Client: The target is a methyltransferase small domain-containing protein from a Halobacteriovoraceae bacterium: MDYHQPRFYHFSEDSIWLSKKASELSPNACSVLDIGCGSGVVGIETLNRLKSPKELILLEPQVEFLEYIQNNLEFIKRNIEVEIVNQTLERFNPGRKYDLIVSNPPYFNPKESRPSRDINRLKCRTFENLNLFDFVQLAIGHLNPSGEFYFLARQENPDVKKILSELKGFKVIDQFKDVLLLNFVHE

The starting design is a 65-residue minibinder: MRIIIDLDGPSPSVTADYGDRTVTIRPYDYPPDLTPAERIDVLREQFSSPEIRAALDEAEREVRR

Co-folded model of the target and the binder:
Amino acid sequence: MDYHQPRFYHFSEDSIWLSKKASELSPNACSVLDIGCGSGVVGIETLNRLKSPKELILLEPQVEFLEYIQNNLEFIKRNIEVEIVNQTLERFNPGRKYDLIVSNPPYFNPKESRPSRDINRLKCRTFENLNLFDFVQLAIGHLNPSGEFYFLARQENPDVKKILSELKGFKVIDQFKDVLLLNFVHE
Amino acid sequence: MRIIIDLDGPSPSVTADYGDRTVTIRPYDYPPDLTPAERIDVLREQFSSPEIRAALDEAEREVRR
Repeated sequence: MDYHQPRFYHFSEDSIWLSKKASELSPNACSVLDIGCGSGVVGIETLNRLKSPKELILLEPQVEFLEYIQNNLEFIKRNIEVEIVNQTLERFNPGRKYDLIVSNPPYFNPKESRPSRDINRLKCRTFENLNLFDFVQLAIGHLNPSGEFYFLARQENPDVKKILSELKGFKVIDQFKDVLLLNFVHE
Repeated sequence: MRIIIDLDGPSPSVTADYGDRTVTIRPYDYPPDLTPAERIDVLREQFSSPEIRAALDEAEREVRR
């Protein structure tokens, strides 16, 4: 697939790898939430591989991705409902939960904000204040009791060890180069 | 294509029914509560489709009268 992407961002083979694993291991999921979806590649690729998906929710705080996400909806191969939510994870309060959550977050840094023009101050913020440890705890709060969460993290991220030692239900299920694929299921 | 503009909820939204899928977009609403006209401006920034922009123009006329 030749997805639409801004010049400052490109999906990686990691995104395809995540999508394949998540769909193989949770093939019956009806709802998919892609957290920090960027151009939407992980969410769309995952959805297209599911057995009988019904809806895709694309959560992206950066307004620059919205045009690309909208254009990439043409790559959805299913009759489904799509919701594009221009919101941070911290403020995401949909009043419901999801069967399958996927995330390939770009990185977790100390506060990072992009410059914006006056009209842009009505727009989204990044996930700039979350480390990975806090991010995964917020993410699983949106998961149905039988739902599954799949995400990527760099092997050297200090929060990976902390997640595996301090939180229940998380495990490493695969690795590609220096990137780990982790999952969460409720125990 | 049927277009629904919702200005009343916790955030504004546009829903477009393309036949093979339904798409809803909810912009981030960070400054204090926006007026209906300001909510329309926020939504207009999210779309380039002439059909959706025409629907937003009609909604703006309705808000004014």

Where do they meet?

Consultant: The binder's third strand pairs backbone to backbone with target residues I80 to N86, beside the helix bearing Q70 and L73. All structures and outcomes here are computed, with no experimental test.

Client: Swaps always name binder residues. What about V23->Q/I25->V/L34->M/V42->F? V23 rests on target L73 and I25 on Q70 and I84; the others lack steady contacts.

Consultant: The calculation disfavors this variant and finds no reliable pose. A polar residue at 23 and a smaller one at 25 may weaken the hydrophobic contact.

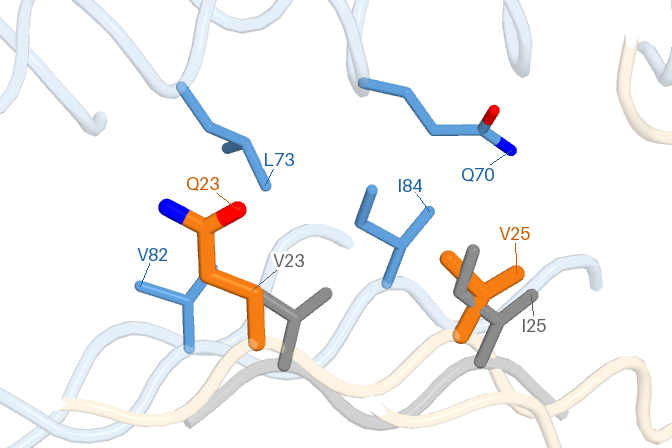
I25->V and V23->Q near target Q70, L73, V82 and I84, with old side chains gray, new ones orange and target residues blue. Each close-up shows one of several predicted models, with close polar atoms joined by dashes; the description keeps to bonds found in a majority of the models.

Client: And R21->K/T22->K/T24->I? R21 hydrogen-bonds to target I76's backbone, both threonines pair with the target strand, and T24 touches E83.

Consultant: The calculation is indifferent, so the starting design stays. K21 lies against I76, and pairing with V82 and I84 survives, though the bond to I80 goes.

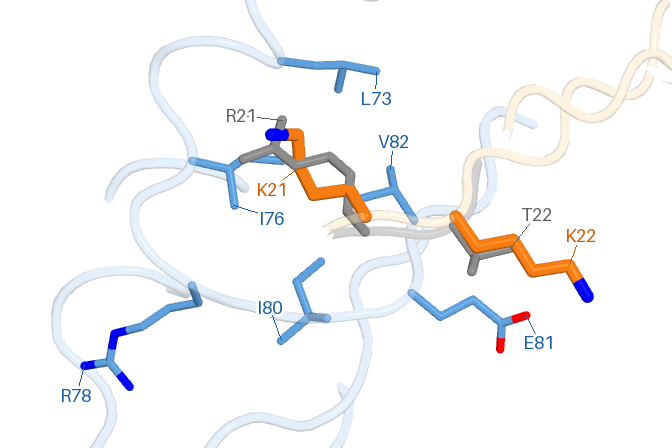
R21->K and T22->K near target I76, I80, E81 and V82.

Client: V23->G/D29->S? V23 contacts target L73, while D29 grazes R91 and L122.

Consultant: It is disfavored, with no dependable pose. Glycine removes the side chain facing L73 and may loosen the strand.

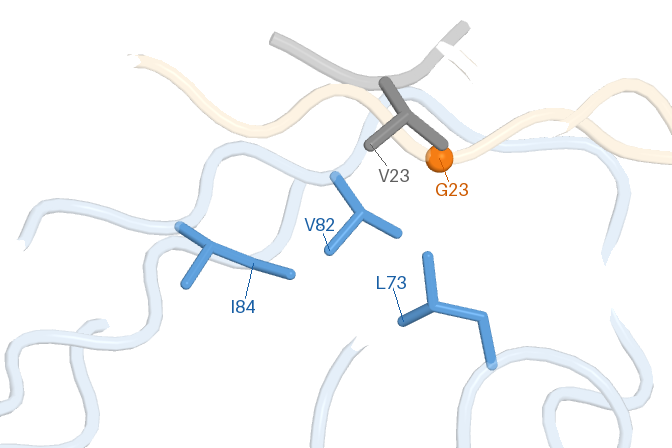
V23->G near target L73, V82 and I84.

Client: R21->K/T22->K/Y30->L/V42->I? R21 bonds to target I76, T22 pairs with I80 and V82, Y30 brushes L122, and V42 has no steady partner.

Consultant: The calculation favors it, making it the current lead. K21 touches I76, K22 keeps its pairing and reaches E81, and binder D20 pairs with I80. That longer pairing may help, but both lysines also appeared in the neutral variant, and neither L30 nor I42 holds a steady contact, so credit is unclear.

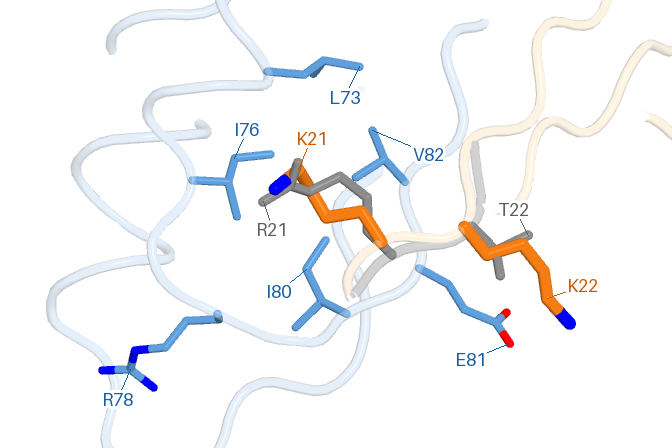
R21->K and T22->K beside target I76, I80, E81 and V82.

Client: From there, T24->I/Y28->Q/F47->L? T24 pairs with the target strand and touches E83, Y28 lies on Q87 and R91, and F47 skims Q70.

Consultant: This is favored and becomes the current lead. Q28 pairs with target N86, plausibly securing the strand's end. I24 touches E81 and E83, binder K22 forms a salt bridge with E81, and L47 still only skims Q70.

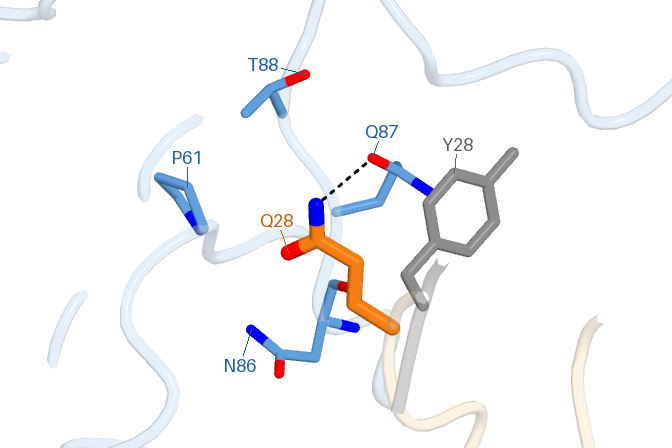
Y28->Q near target P61, N86 and Q87, with the old binder laid onto the new pose.

Client: V23->L/R26->L? V23 sits on target L73; R26 pairs with I84 and N86, touches V85 and forms a salt bridge with E83.

Consultant: The calculation strongly disfavors it, and no pose is trustworthy. Leucine cannot replace arginine's charge, and may fit position 23 less well than valine, a natural strand former.

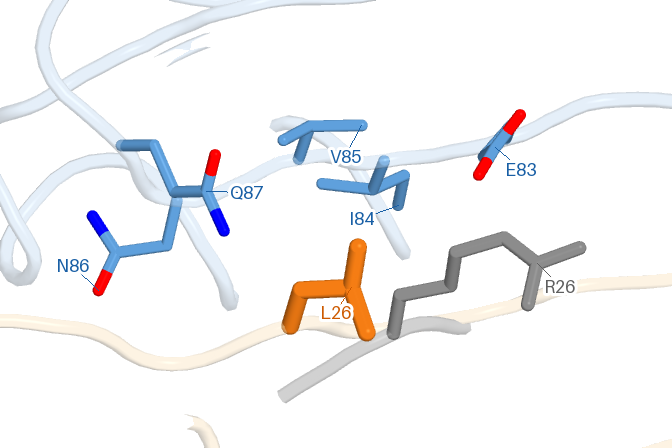
R26->L near target E83, V85 and N86.

Client: P27->F/S49->D? P27 only grazes target N86, and S49 grazes Q70.

Consultant: The pair is favored and carried forward. F27 settles against target L66, while D49 remains marginal. Covering that leucine with an aromatic ring is the likely gain.

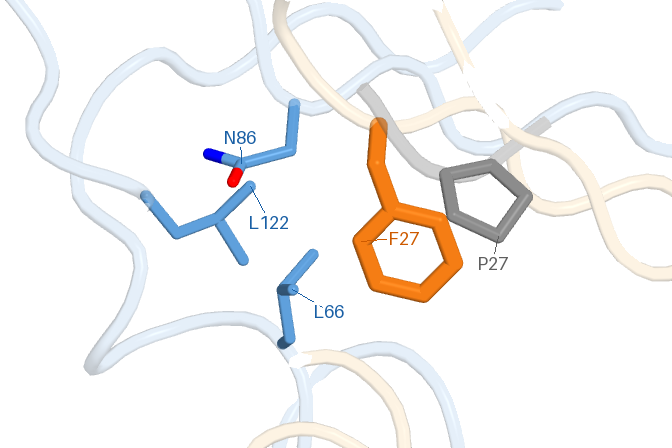
P27->F near target L66, N86 and L122.

Client: D20->E/Q28->M? Their backbones pair with target I80 and N86 respectively, and Q28 also leans on N86.

Consultant: That is disfavored. M28 keeps its pairing and adds contact with P61 and Q87, but E20 trades the I80 bond for contact with N79, and binder K22 loses its salt bridge. That end of the strand may be fraying.

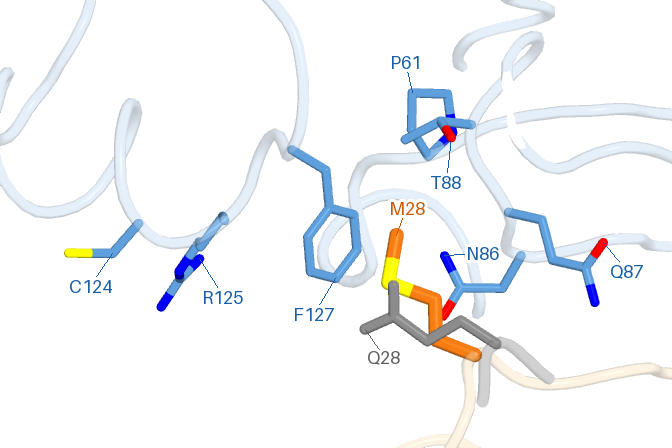
Q28->M near target P61, N86 and Q87.

Client: K21->R/Q28->I/L47->M? K21 touches target L73 and I76, Q28 pairs with N86, and L47 brushes Q70.

Consultant: The calculation disfavors this too. R21 bonds to the backbones of L73 and I76, but I28 lies on V85 and Q87 without pairing, and binder D20 releases I80. Losing backbone bonds at both ends probably outweighs the additions.

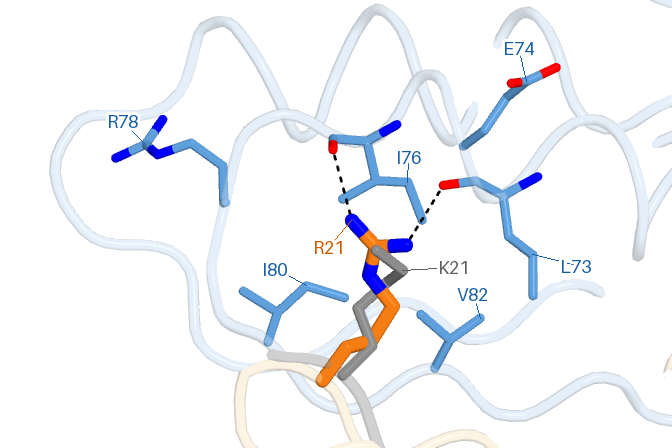
K21->R near target L73, I76 and V82.

Client: P31->A/Q46->A? P31 has no steady contact now; Q46 touches target V63 and L66 and bonds to Q70 through its backbone.

Consultant: Favored by the calculation, it takes over as the current lead. A31 forms a backbone bond with target R121, A46 with E67, and binder D29 with K123. Alanine supplies the backbone NH that proline lacks, and small side chains may let both loops approach. The gain comes despite losing the E81 salt bridge and bringing binder E45 near the like-charged D118.

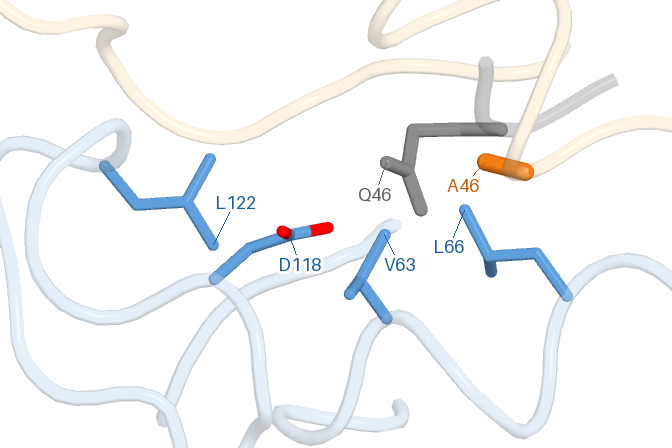
Q46->A near target V63, L66, D118 and L122.

Client: K21->V/K22->N/V23->N/Q28->W? The first three meet target L73, I76, I80 and V82. Q28 now hydrogen-bonds to N86 and P61's backbone, and touches L122 and C124.

Consultant: It is heavily disfavored, with no credible pose. Asparagines are poor strand formers, and tryptophan may be too bulky for glutamine's niche.

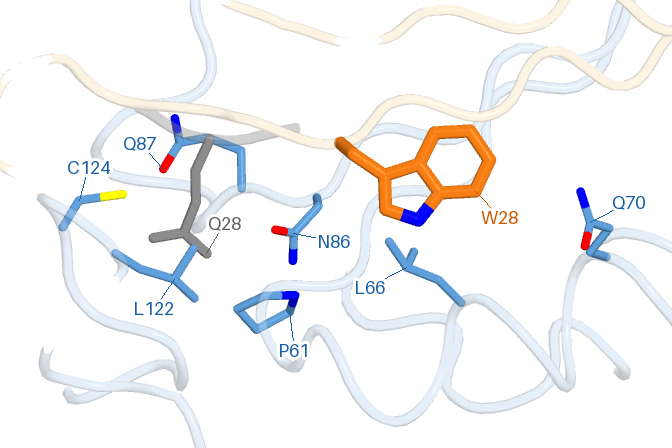
Q28->W near target P61, N86, L122 and C124, with the variant laid onto the earlier design's pose.

Client: D20->Q/R26->D/L30->F/A31->P? D20 pairs with target I80, R26 has its E83 salt bridge, L30 skims R121 to K123, and A31 bonds to R121.

Consultant: The calculation disfavors it sharply and cannot place the binder reliably. Aspartate would repel E83, and proline may break the R121 bond.

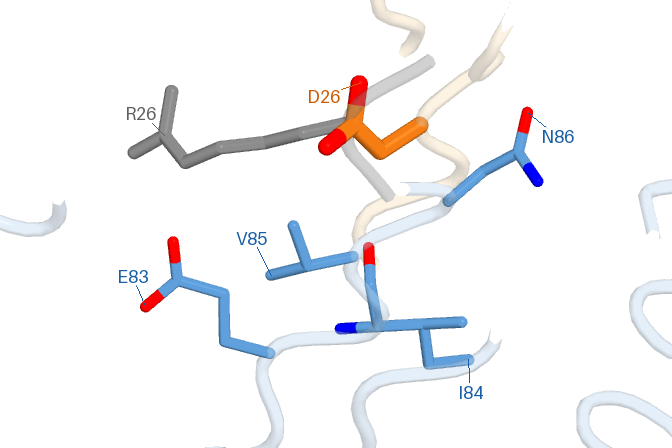
R26->D near target E83 and V85, with the variant laid onto the earlier design's pose.

Client: Q28->Y/L30->Y? Q28 bonds to target P61 and N86, while L30 only brushes the R121 loop.

Consultant: This is strongly disfavored. Y28 lies on V85 and Q87 without those bonds, Y30 finds no steady partner, and pairing with I80 disappears. The ring probably cannot occupy glutamine's place.

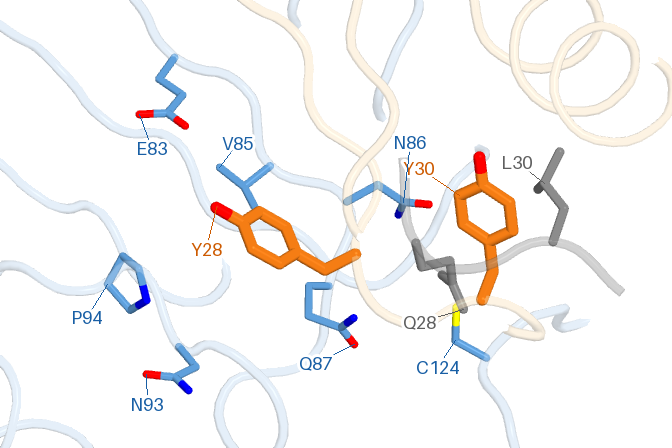
Q28->Y and L30->Y near target V85, N86, Q87 and C124.

Client: K22->T/L34->A/A46->S? K22 pairs with target I80 and V82, L34 grazes R121, and A46 bonds to E67.

Consultant: It is disfavored by a wide margin. T22 keeps the pairing, A34 has no steady contact, and S46 bonds to Q70 instead of E67. Binder D20 releases I80, and Q28 no longer rests against N86. These shifts don't clearly explain so large a drop.

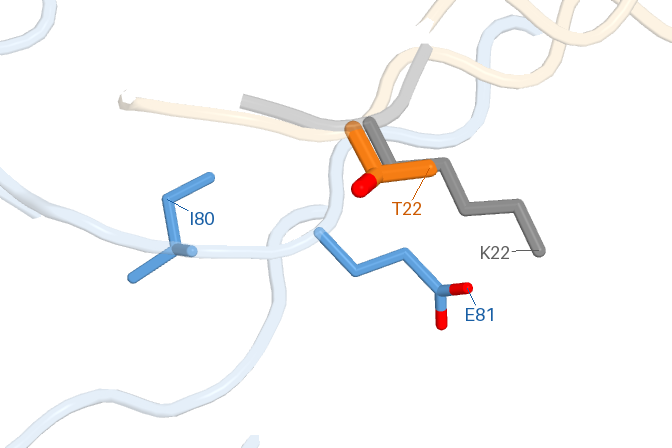
K22->T near target I80 and E81.

Client: D20->S/K22->L/Q28->V? D20 and K22 pair with the target strand, and Q28 bonds to P61 and N86.

Consultant: The calculation strongly disfavors it. S20 and L22 preserve their pairing, but V28 touches only Q87, and binder D29 leaves K123. That points to valine, which is short and has no amide for hydrogen bonding.

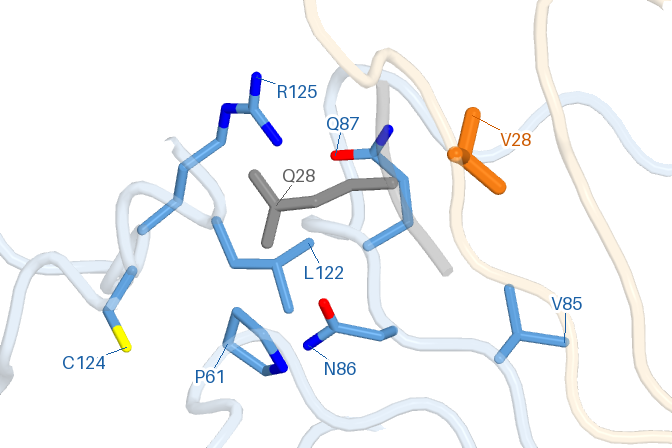
Q28->V near target P61, N86 and Q87.

Client: L30->R/D41->N? L30 lightly touches the target's R121 loop, and D41 forms a salt bridge with R121.

Consultant: The result is heavily disfavored. R30 bonds to N86, but N41 loses the salt bridge, binder D29 leaves K123, and Q28 leaves C124. Removing an acid and adding a base probably suits this positively charged loop poorly.

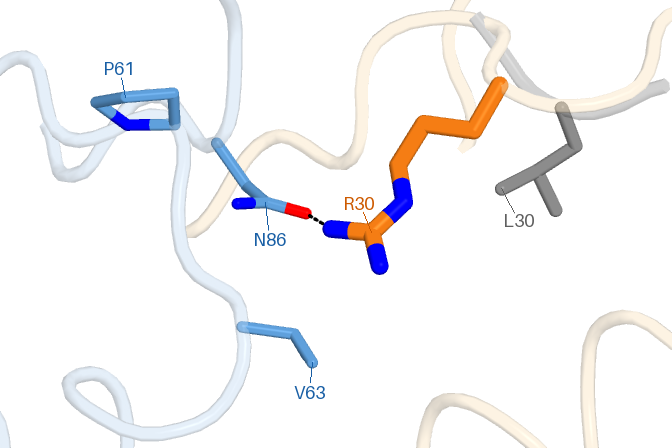
L30->R near target P61, V63 and N86, with the old binder laid onto the new pose.

Client: Which design comes out best overall?

Consultant: The lead carrying R21->K/T22->K/T24->I/P27->F/Y28->Q/Y30->L/P31->A/V42->I/Q46->A/F47->L/S49->D is strongly favored over the start, with a confidently predicted interface: MRIIIDLDGPSPSVTADYGDKKVIIRFQDLAPDLTPAERIDILREALSDPEIRAALDEAEREVRR

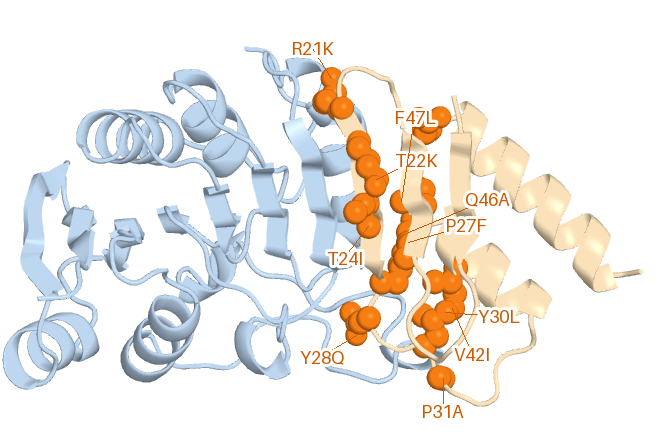
The final complex, with the target pale blue, the binder pale orange and side chains that differ from the start as orange spheres.

Client: So what does this target want?

Consultant: The predictions favor a strand paired from target I80 to N86, with hydrophobic side chains toward the helix: binder V23 on L73, I25 on I84 and F27 on L66. They favor positively charged R26 opposite E83, and Q28's amide between P61 and N86.

Beyond the strand, they favor alanines at 31 and 46, whose backbones reach target R121 and E67, and acidic D41 and E45 beside R121. Binder D29 holds K123, while S48 and D49 bond to Q70.

They disfavor replacing V23 or R26, putting aromatic or hydrophobic residues at 28, and losing negative charge near R121. Every variant combines swaps, so these individual preferences remain inferences.